# Tuning a minibinder against Wolbachia RadC

The target was the DNA repair protein RadC from an unclassified Wolbachia, possibly a single domain of it: MLDYLKVSIGSLNKENFRVIYMNKRYRLIAEDLQNFGTVDQTPIYVREIIRRALLIGSTSIVISHNHPSGDIQPSSSDMFLTRQLAEACKSIGIELIDHIIITFSSYFSFKENRLLLE

The starting binder had 94 residues: SINRMVDRYLERLSVHKFLLGEALWILRSPELQSPKNKANYREVDRIFKKLIKKSQRNMKRLEELIAESGNVSQDSLDLAASLKKAIKYFAKQA

Predicted starting complex, target first:
Amino acid sequence: MLDYLKVSIGSLNKENFRVIYMNKRYRLIAEDLQNFGTVDQTPIYVREIIRRALLIGSTSIVISHNHPSGDIQPSSSDMFLTRQLAEACKSIGIELIDHIIITFSSYFSFKENRLLLE
Amino acid sequence: SINRMVDRYLERLSVHKFLLGEALWILRSPELQSPKNKANYREVDRIFKKLIKKSQRNMKRLEELIAESGNVSQDSLDLAASLKKAIKYFAKQA
């Protein structure tokens, strides 16, 4: 997963989001490309992810995006999106597996840093 | 405090209203009503019905907390009334 994401988005000069939809056996169903611009659009992004997951029968999700700056620390927008998505997923029995921030040389995992709060 | 619990239930019910709307929109989509999507339709329908029941239980608990508090803001009371209306609407669609 990490090697794929680093090659795919790790060196891009603009923020790019990937949403990876999986079934209950963690088999890939779909991968979507998104450009999430601002924190005030977060309810729209959560709605789009939830709609897509329900339409295709996804039960497990990974989200990932790159930071062109090379800084792996999550922004306040990253934290807010992750919290909103996690709450929505929990309410309907979908697992948010992780949110992974990718740079050219490194990564940050919300799960590894205990930021996927229940 | 009781008012913190009221706010927590208001937030939770607001998330439920949003998710009920999305589930219903999907159930009414031509894509999901196709015979080839029968299993997925059943799963979204199950999610929708389960979330209605959860919303009704949480709404009942919110009303009990509001009555116990006695000093809930008018904005919170208006939101609670709006959420109750929405849950009733979605329950009729099930």

The site lay across two helical stretches of the target. Target I50, L54, L55, A88 and I92 offered a hydrophobic surface, accompanied by positive charges at target R47 and R51 and a negative one at target E87. The binder's first helix met this site with V15, F18, L19, E22, W25 and I26, and its second helix added N40, V44 and I47. Below, target residues are always marked as such, and all others are the binder's.

Nothing was measured in a lab: the structures were predicted, and each effect was judged by computation. Every variant was made from the running best.

## L51I

Relative to the starting design, L51I weakened the predicted association and was dropped. L51, on the second helix, had only grazed target S91 and I92. With isoleucine, the binder could not be placed reliably on the target, a change that such light contacts did not explain.

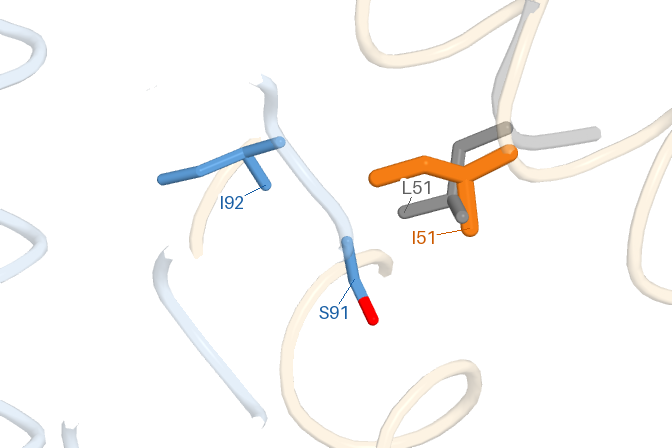
L51I beside target S91 and I92, with the old side chain in gray, the new one in orange and target residues in blue. These views use one predicted model apiece and draw its polar contacts as dashes; only those that persist from model to model count as bonds in the text.

## L19F

When L19F was introduced, modelled binding weakened sharply, so leucine stayed. L19, on the first helix, had nestled against target I50, A88 and I92, whereas the variant had no trustworthy bound arrangement. A rigid aromatic ring was probably too bulky for this hydrophobic spot.

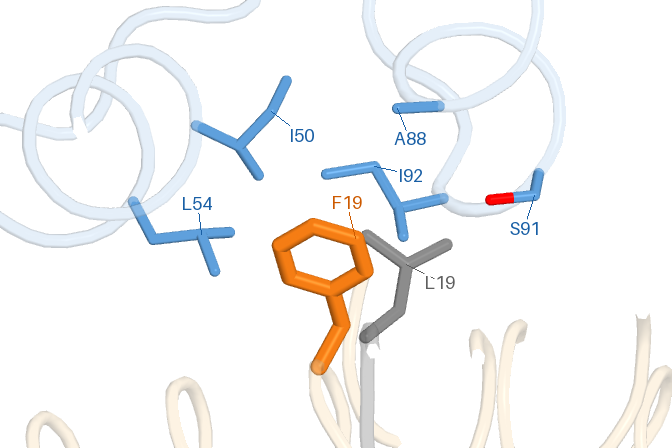
L19F among target I50, L54, A88, S91 and I92.

## L19A, E22Y and L32F

The L19A, E22Y and L32F variant's predicted affinity was far lower than that of the running best, and it was discarded. No dependable complex emerged. Alanine removed most of the side chain that had met target I50, A88 and I92, and tyrosine could not replace E22's salt bridge to target R51. L32, in a loop, had merely brushed target L55. Lost packing and lost charge were both plausible causes, but they could not be separated.

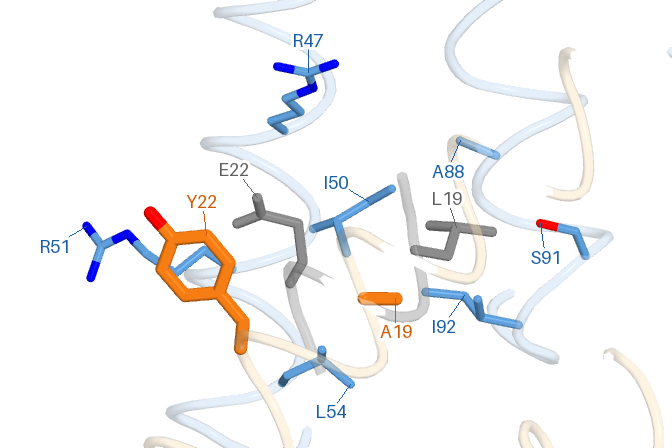
E22Y and L19A with target R47, I50, R51, A88 and I92.

## I26L

Compared with the running best, I26L greatly strengthened the predicted association and was carried forward. On the first helix, I26 had rested against target R51, L54 and L55. Leucine kept the first two, while loop residue E31 picked up target L55 and N40 lost its hydrogen bond to the backbone of target L54.

These shifts hardly accounted for so large a gain. Isoleucine branches right beside the backbone, and leucine, which branches one carbon farther out, may have sat more comfortably in this part of the helix.

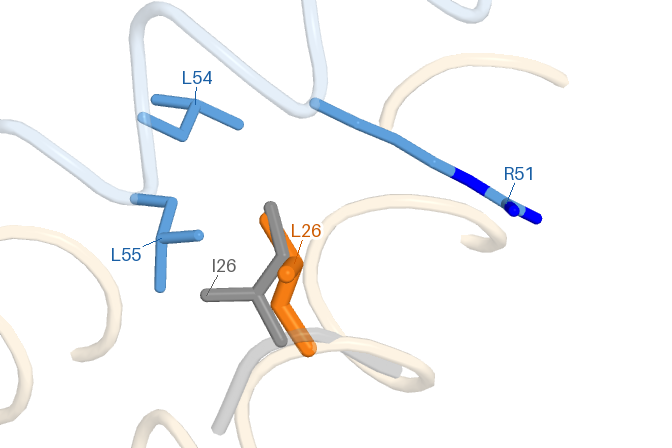
I26L with target R51, L54 and L55.

## F18M, W25Y and I47K

With F18M, W25Y and I47K introduced together, computed binding improved, and all three were kept. On the first helix, M18 and Y25 preserved their predecessors' contacts with target R47 and R51, respectively. On the second, K47 still lay against target I92, but also reached target L54 and hydrogen-bonded to the backbone of target I92 and G93. Elsewhere, L19 met target S91, L26 met target L55, and N40 recovered its bond to target L54.

Lysine can lay its carbon chain on a hydrophobic surface while its amino group reaches backbone carbonyls. That may have helped, though no variant tested it alone.

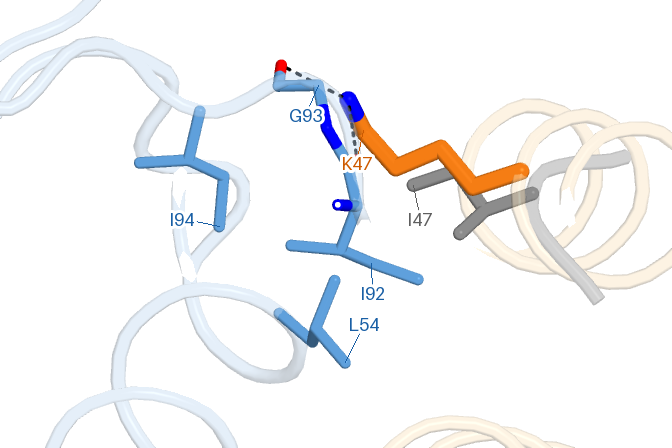
I47K with target L54, I92, G93 and I94.

## N40F

The N40F variant's modelled affinity fell far below that of the running best, so asparagine was retained. From the second helix, N40 had hydrogen-bonded to the backbone of target L54 and L55. Phenylalanine, whose ring cannot make those bonds, only skimmed target L54, and E31 lost touch with target L55. New contacts along the first helix did not compensate, suggesting that the small amide anchored this end of the interface.

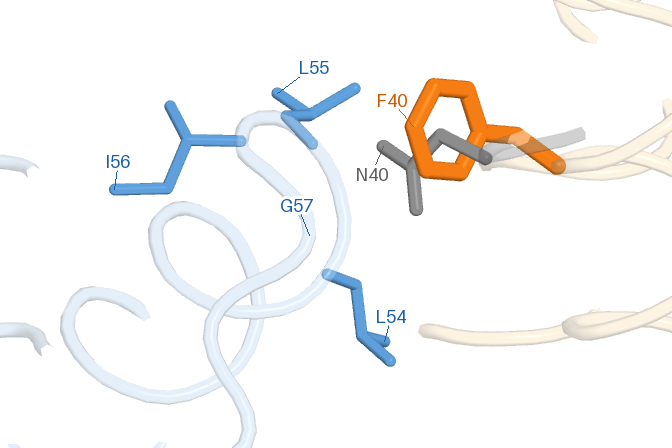
N40F beside target L54, L55, I56 and G57.

## L19V

Relative to the running best, L19V strengthened the computed association and was adopted. Valine held on to target I50, A88 and I92 while giving up target S91. E22 gained a salt bridge to target R47 and R12 settled against target E87, although K47 and L51 shed some contacts.

A slightly smaller hydrophobic residue may have let the first helix seat better, a reading that also fitted the poor result with phenylalanine.

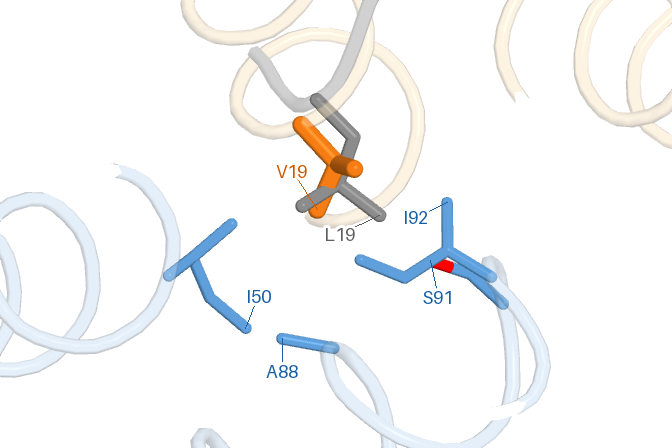
L19V among target I50, A88, S91 and I92.

## R8N, H16N and N40F

When R8N, H16N and N40F went in, predicted binding became much weaker, and none was kept. The first-helix changes looked minor: position 8 lost a faint contact with target E118, and position 16 still grazed target E87 and S91. F40 leaned on target G57 in place of asparagine's backbone hydrogen bonds, and V44 came away from target L54. Given its effect alone, N40F was the likeliest cause.

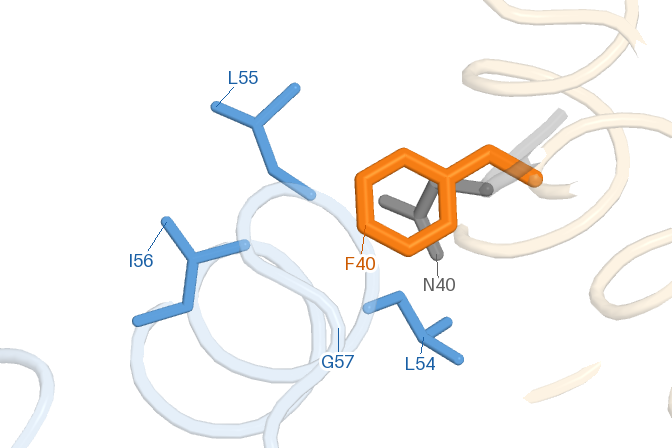
N40F with target L54, L55, I56 and G57.

## N37S

The N37S variant's expected affinity was about that of the running best, which stayed in place. Neither asparagine nor serine made a lasting target contact from this loop position, so exchanging one small polar residue for another probably left the interface undisturbed.

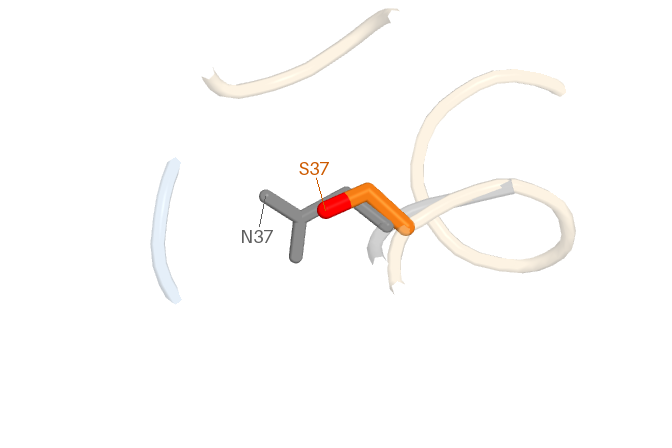
N37S, with no target residue near enough to be drawn.

## E31M

Against the running best, E31M did little to the predicted association and was not taken up. Both side chains lay against target L55 from the loop, and E22 added a contact with target R51. The contact at position 31 seemed to rely on a stretch of carbon chain, which both residues supplied, more than on charge.

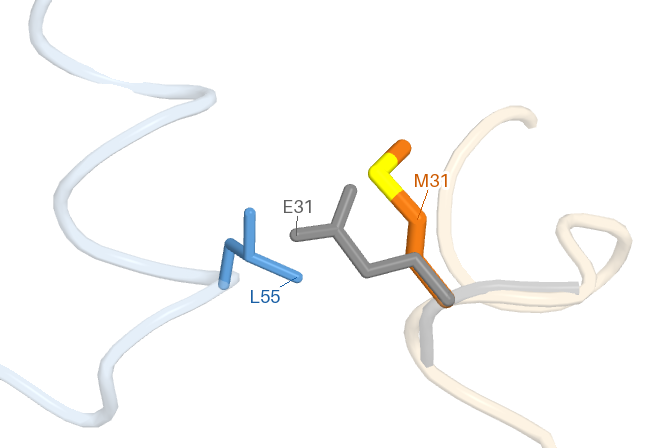
E31M next to target L55.

## L26F

With L26F in the binder, modelled binding stayed about the same, and leucine remained. Leucine had touched target R51, L54 and L55, but the ring kept only the last. V19 also lost target I50, and E22 lost its salt bridge to target R47 while gaining packing against target R51.

The contacts did not explain the tolerance. Like leucine, however, phenylalanine lacks isoleucine's branch beside the backbone, which may have mattered more here than size.

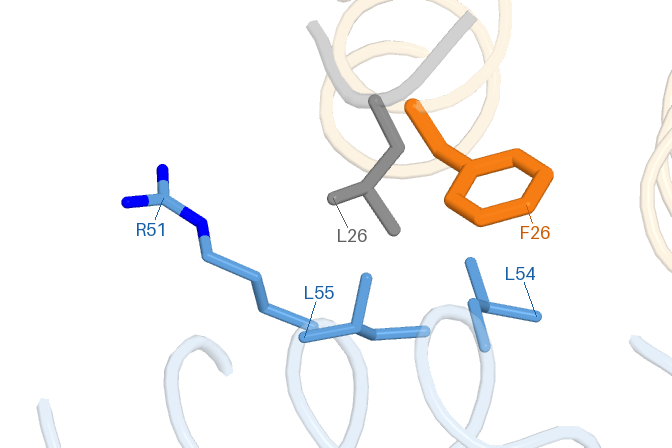
L26F with target R51, L54 and L55.

## R8M, L51A and K54E

The R8M, L51A and K54E variant's computed affinity roughly matched that of the running best, and it was set aside. M8 lost the glancing contact with target E118. On the second helix, A51 only brushed target S91 and I92, where leucine had sat against target S91, and E54 gave up lysine's hydrogen bond to the backbone of target K90.

Meanwhile, H16 gained a hydrogen bond to target E87 and contact with target S91. Either the lost interactions were worth little or the new ones offset them.

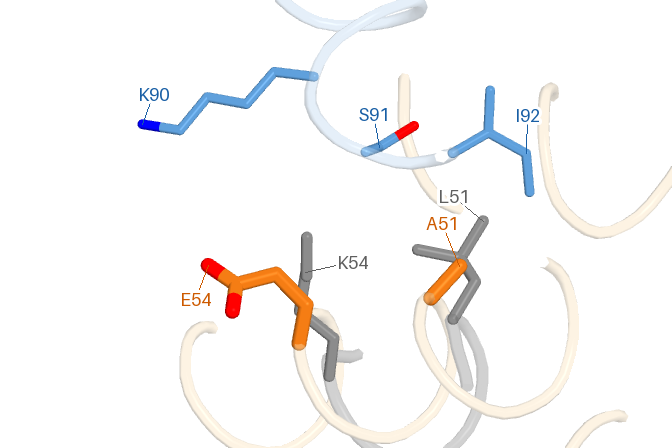
L51A and K54E near target K90, S91 and I92.

## R12Y, E22R and N40Q

Relative to the running best, R12Y, E22R and N40Q together weakened the modelled association and were rejected. Y12 still touched target E87 but lacked arginine's salt bridge. R22 put a positive charge near target R47, where glutamate had paired with both target R47 and R51. The longer Q40 bonded to the backbone of target L54 but no longer to that of target L55. Each substitution removed a polar interaction, so the blame could not be pinned on one.

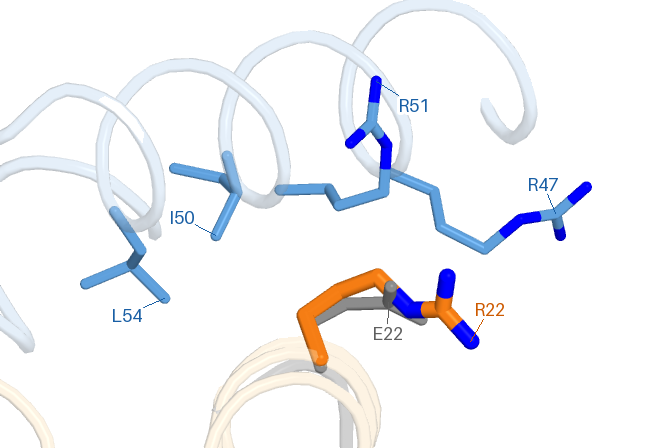
E22R with target R47, I50, R51 and L54.

## K54N

When K54N was introduced, predicted binding was essentially unchanged, and the running best stood. The shorter asparagine lost the hydrogen bond to the backbone of target K90 and found no stable replacement. That bond, made by a long, flexible side chain, probably contributed little.

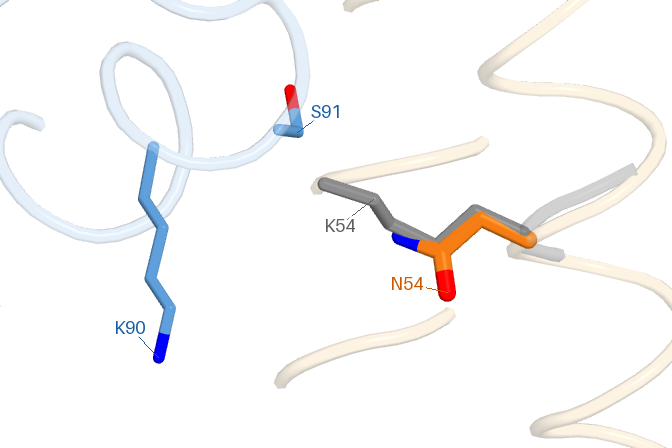
K54N near target K90 and S91.

## R8Q, L32S and L51F

The R8Q, L32S and L51F variant's predicted affinity was far lower than the running best's, and it went no further. Q8 and S32 lost light contacts with target E118 and L55, respectively, while F51 pressed against target I92 as well as target S91. Elsewhere, R12 lost its salt bridge to target E87, L26 left target R51, and E31 left target L55.

The larger ring may have nudged the binder out of position, or serine may have loosened the loop. Neither idea was tested separately.

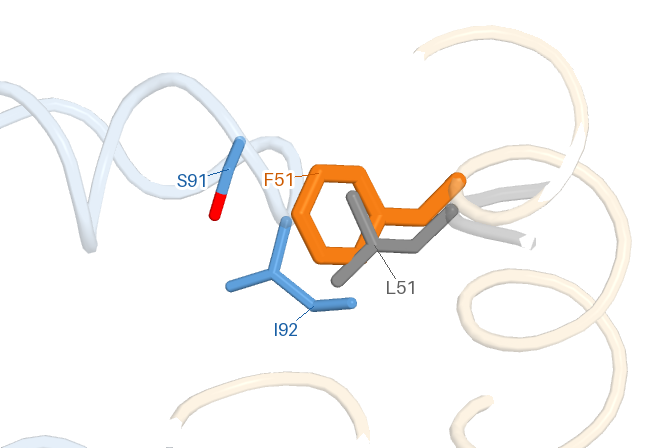
L51F beside target S91 and I92.

## M18W

Compared with the running best, M18W left the computed association about where it was, so methionine stayed. M18 had rested on target R47 from the first helix, and tryptophan spread further to target P43, V46 and Q84. There was evidently room for a large ring, but covering more of the target brought no clear predicted benefit.

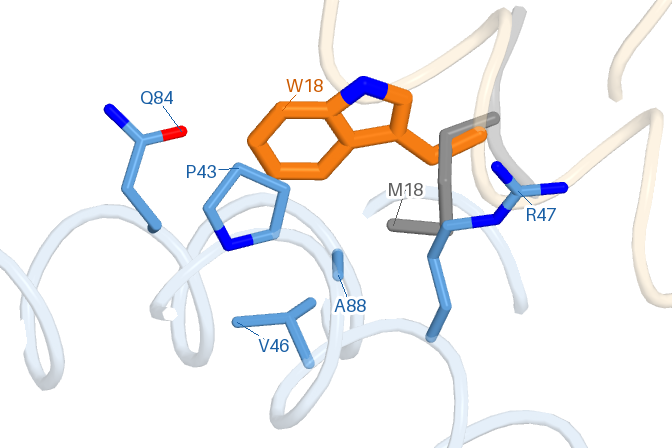
M18W with target P43, V46, R47, Q84 and A88.

## The final design

The overall best carried F18M, L19V, W25Y, I26L and I47K, and was predicted to bind far better than the start.

Its sequence was: SINRMVDRYLERLSVHKMVLGEALYLLRSPELQSPKNKANYREVDRKFKKLIKKSQRNMKRLEELIAESGNVSQDSLDLAASLKKAIKYFAKQA

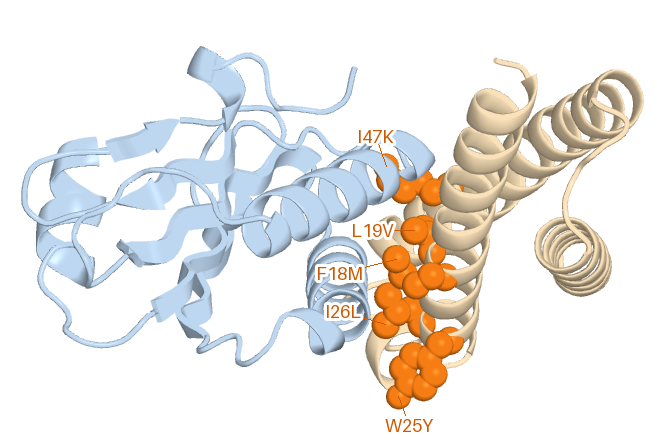
The final complex, with the target in pale blue, the binder in pale orange and side chains that differ from the start as orange spheres.

## What this target wants from a binder

The predictions favored a well-fitted hydrophobic center. At position 19, facing target I50, A88 and I92, valine beat leucine, and phenylalanine was the residue to avoid. At position 26, by target R51, L54 and L55, leucine did far better than isoleucine, with phenylalanine about as good as leucine.

Around that center, they favored asparagine at position 40 for bonding to the backbone of target L54 and L55, and strongly disfavored phenylalanine there. The best design also paired E22 with target R47 and R51, R12 with target E87, and K47 with the backbone of target I92. Support for those three came from combined substitutions, but it argued for keeping complementary charges and avoiding a positive residue opposite the target's arginines.

Positions 18, 31, 37 and 54 tolerated the replacements tried. Position 51 called for more care: leucine served and alanine passed in combination, but isoleucine fared worse and phenylalanine belonged to a far worse variant. Overall, the predictions favored side-chain shape and well-placed polar groups over added bulk.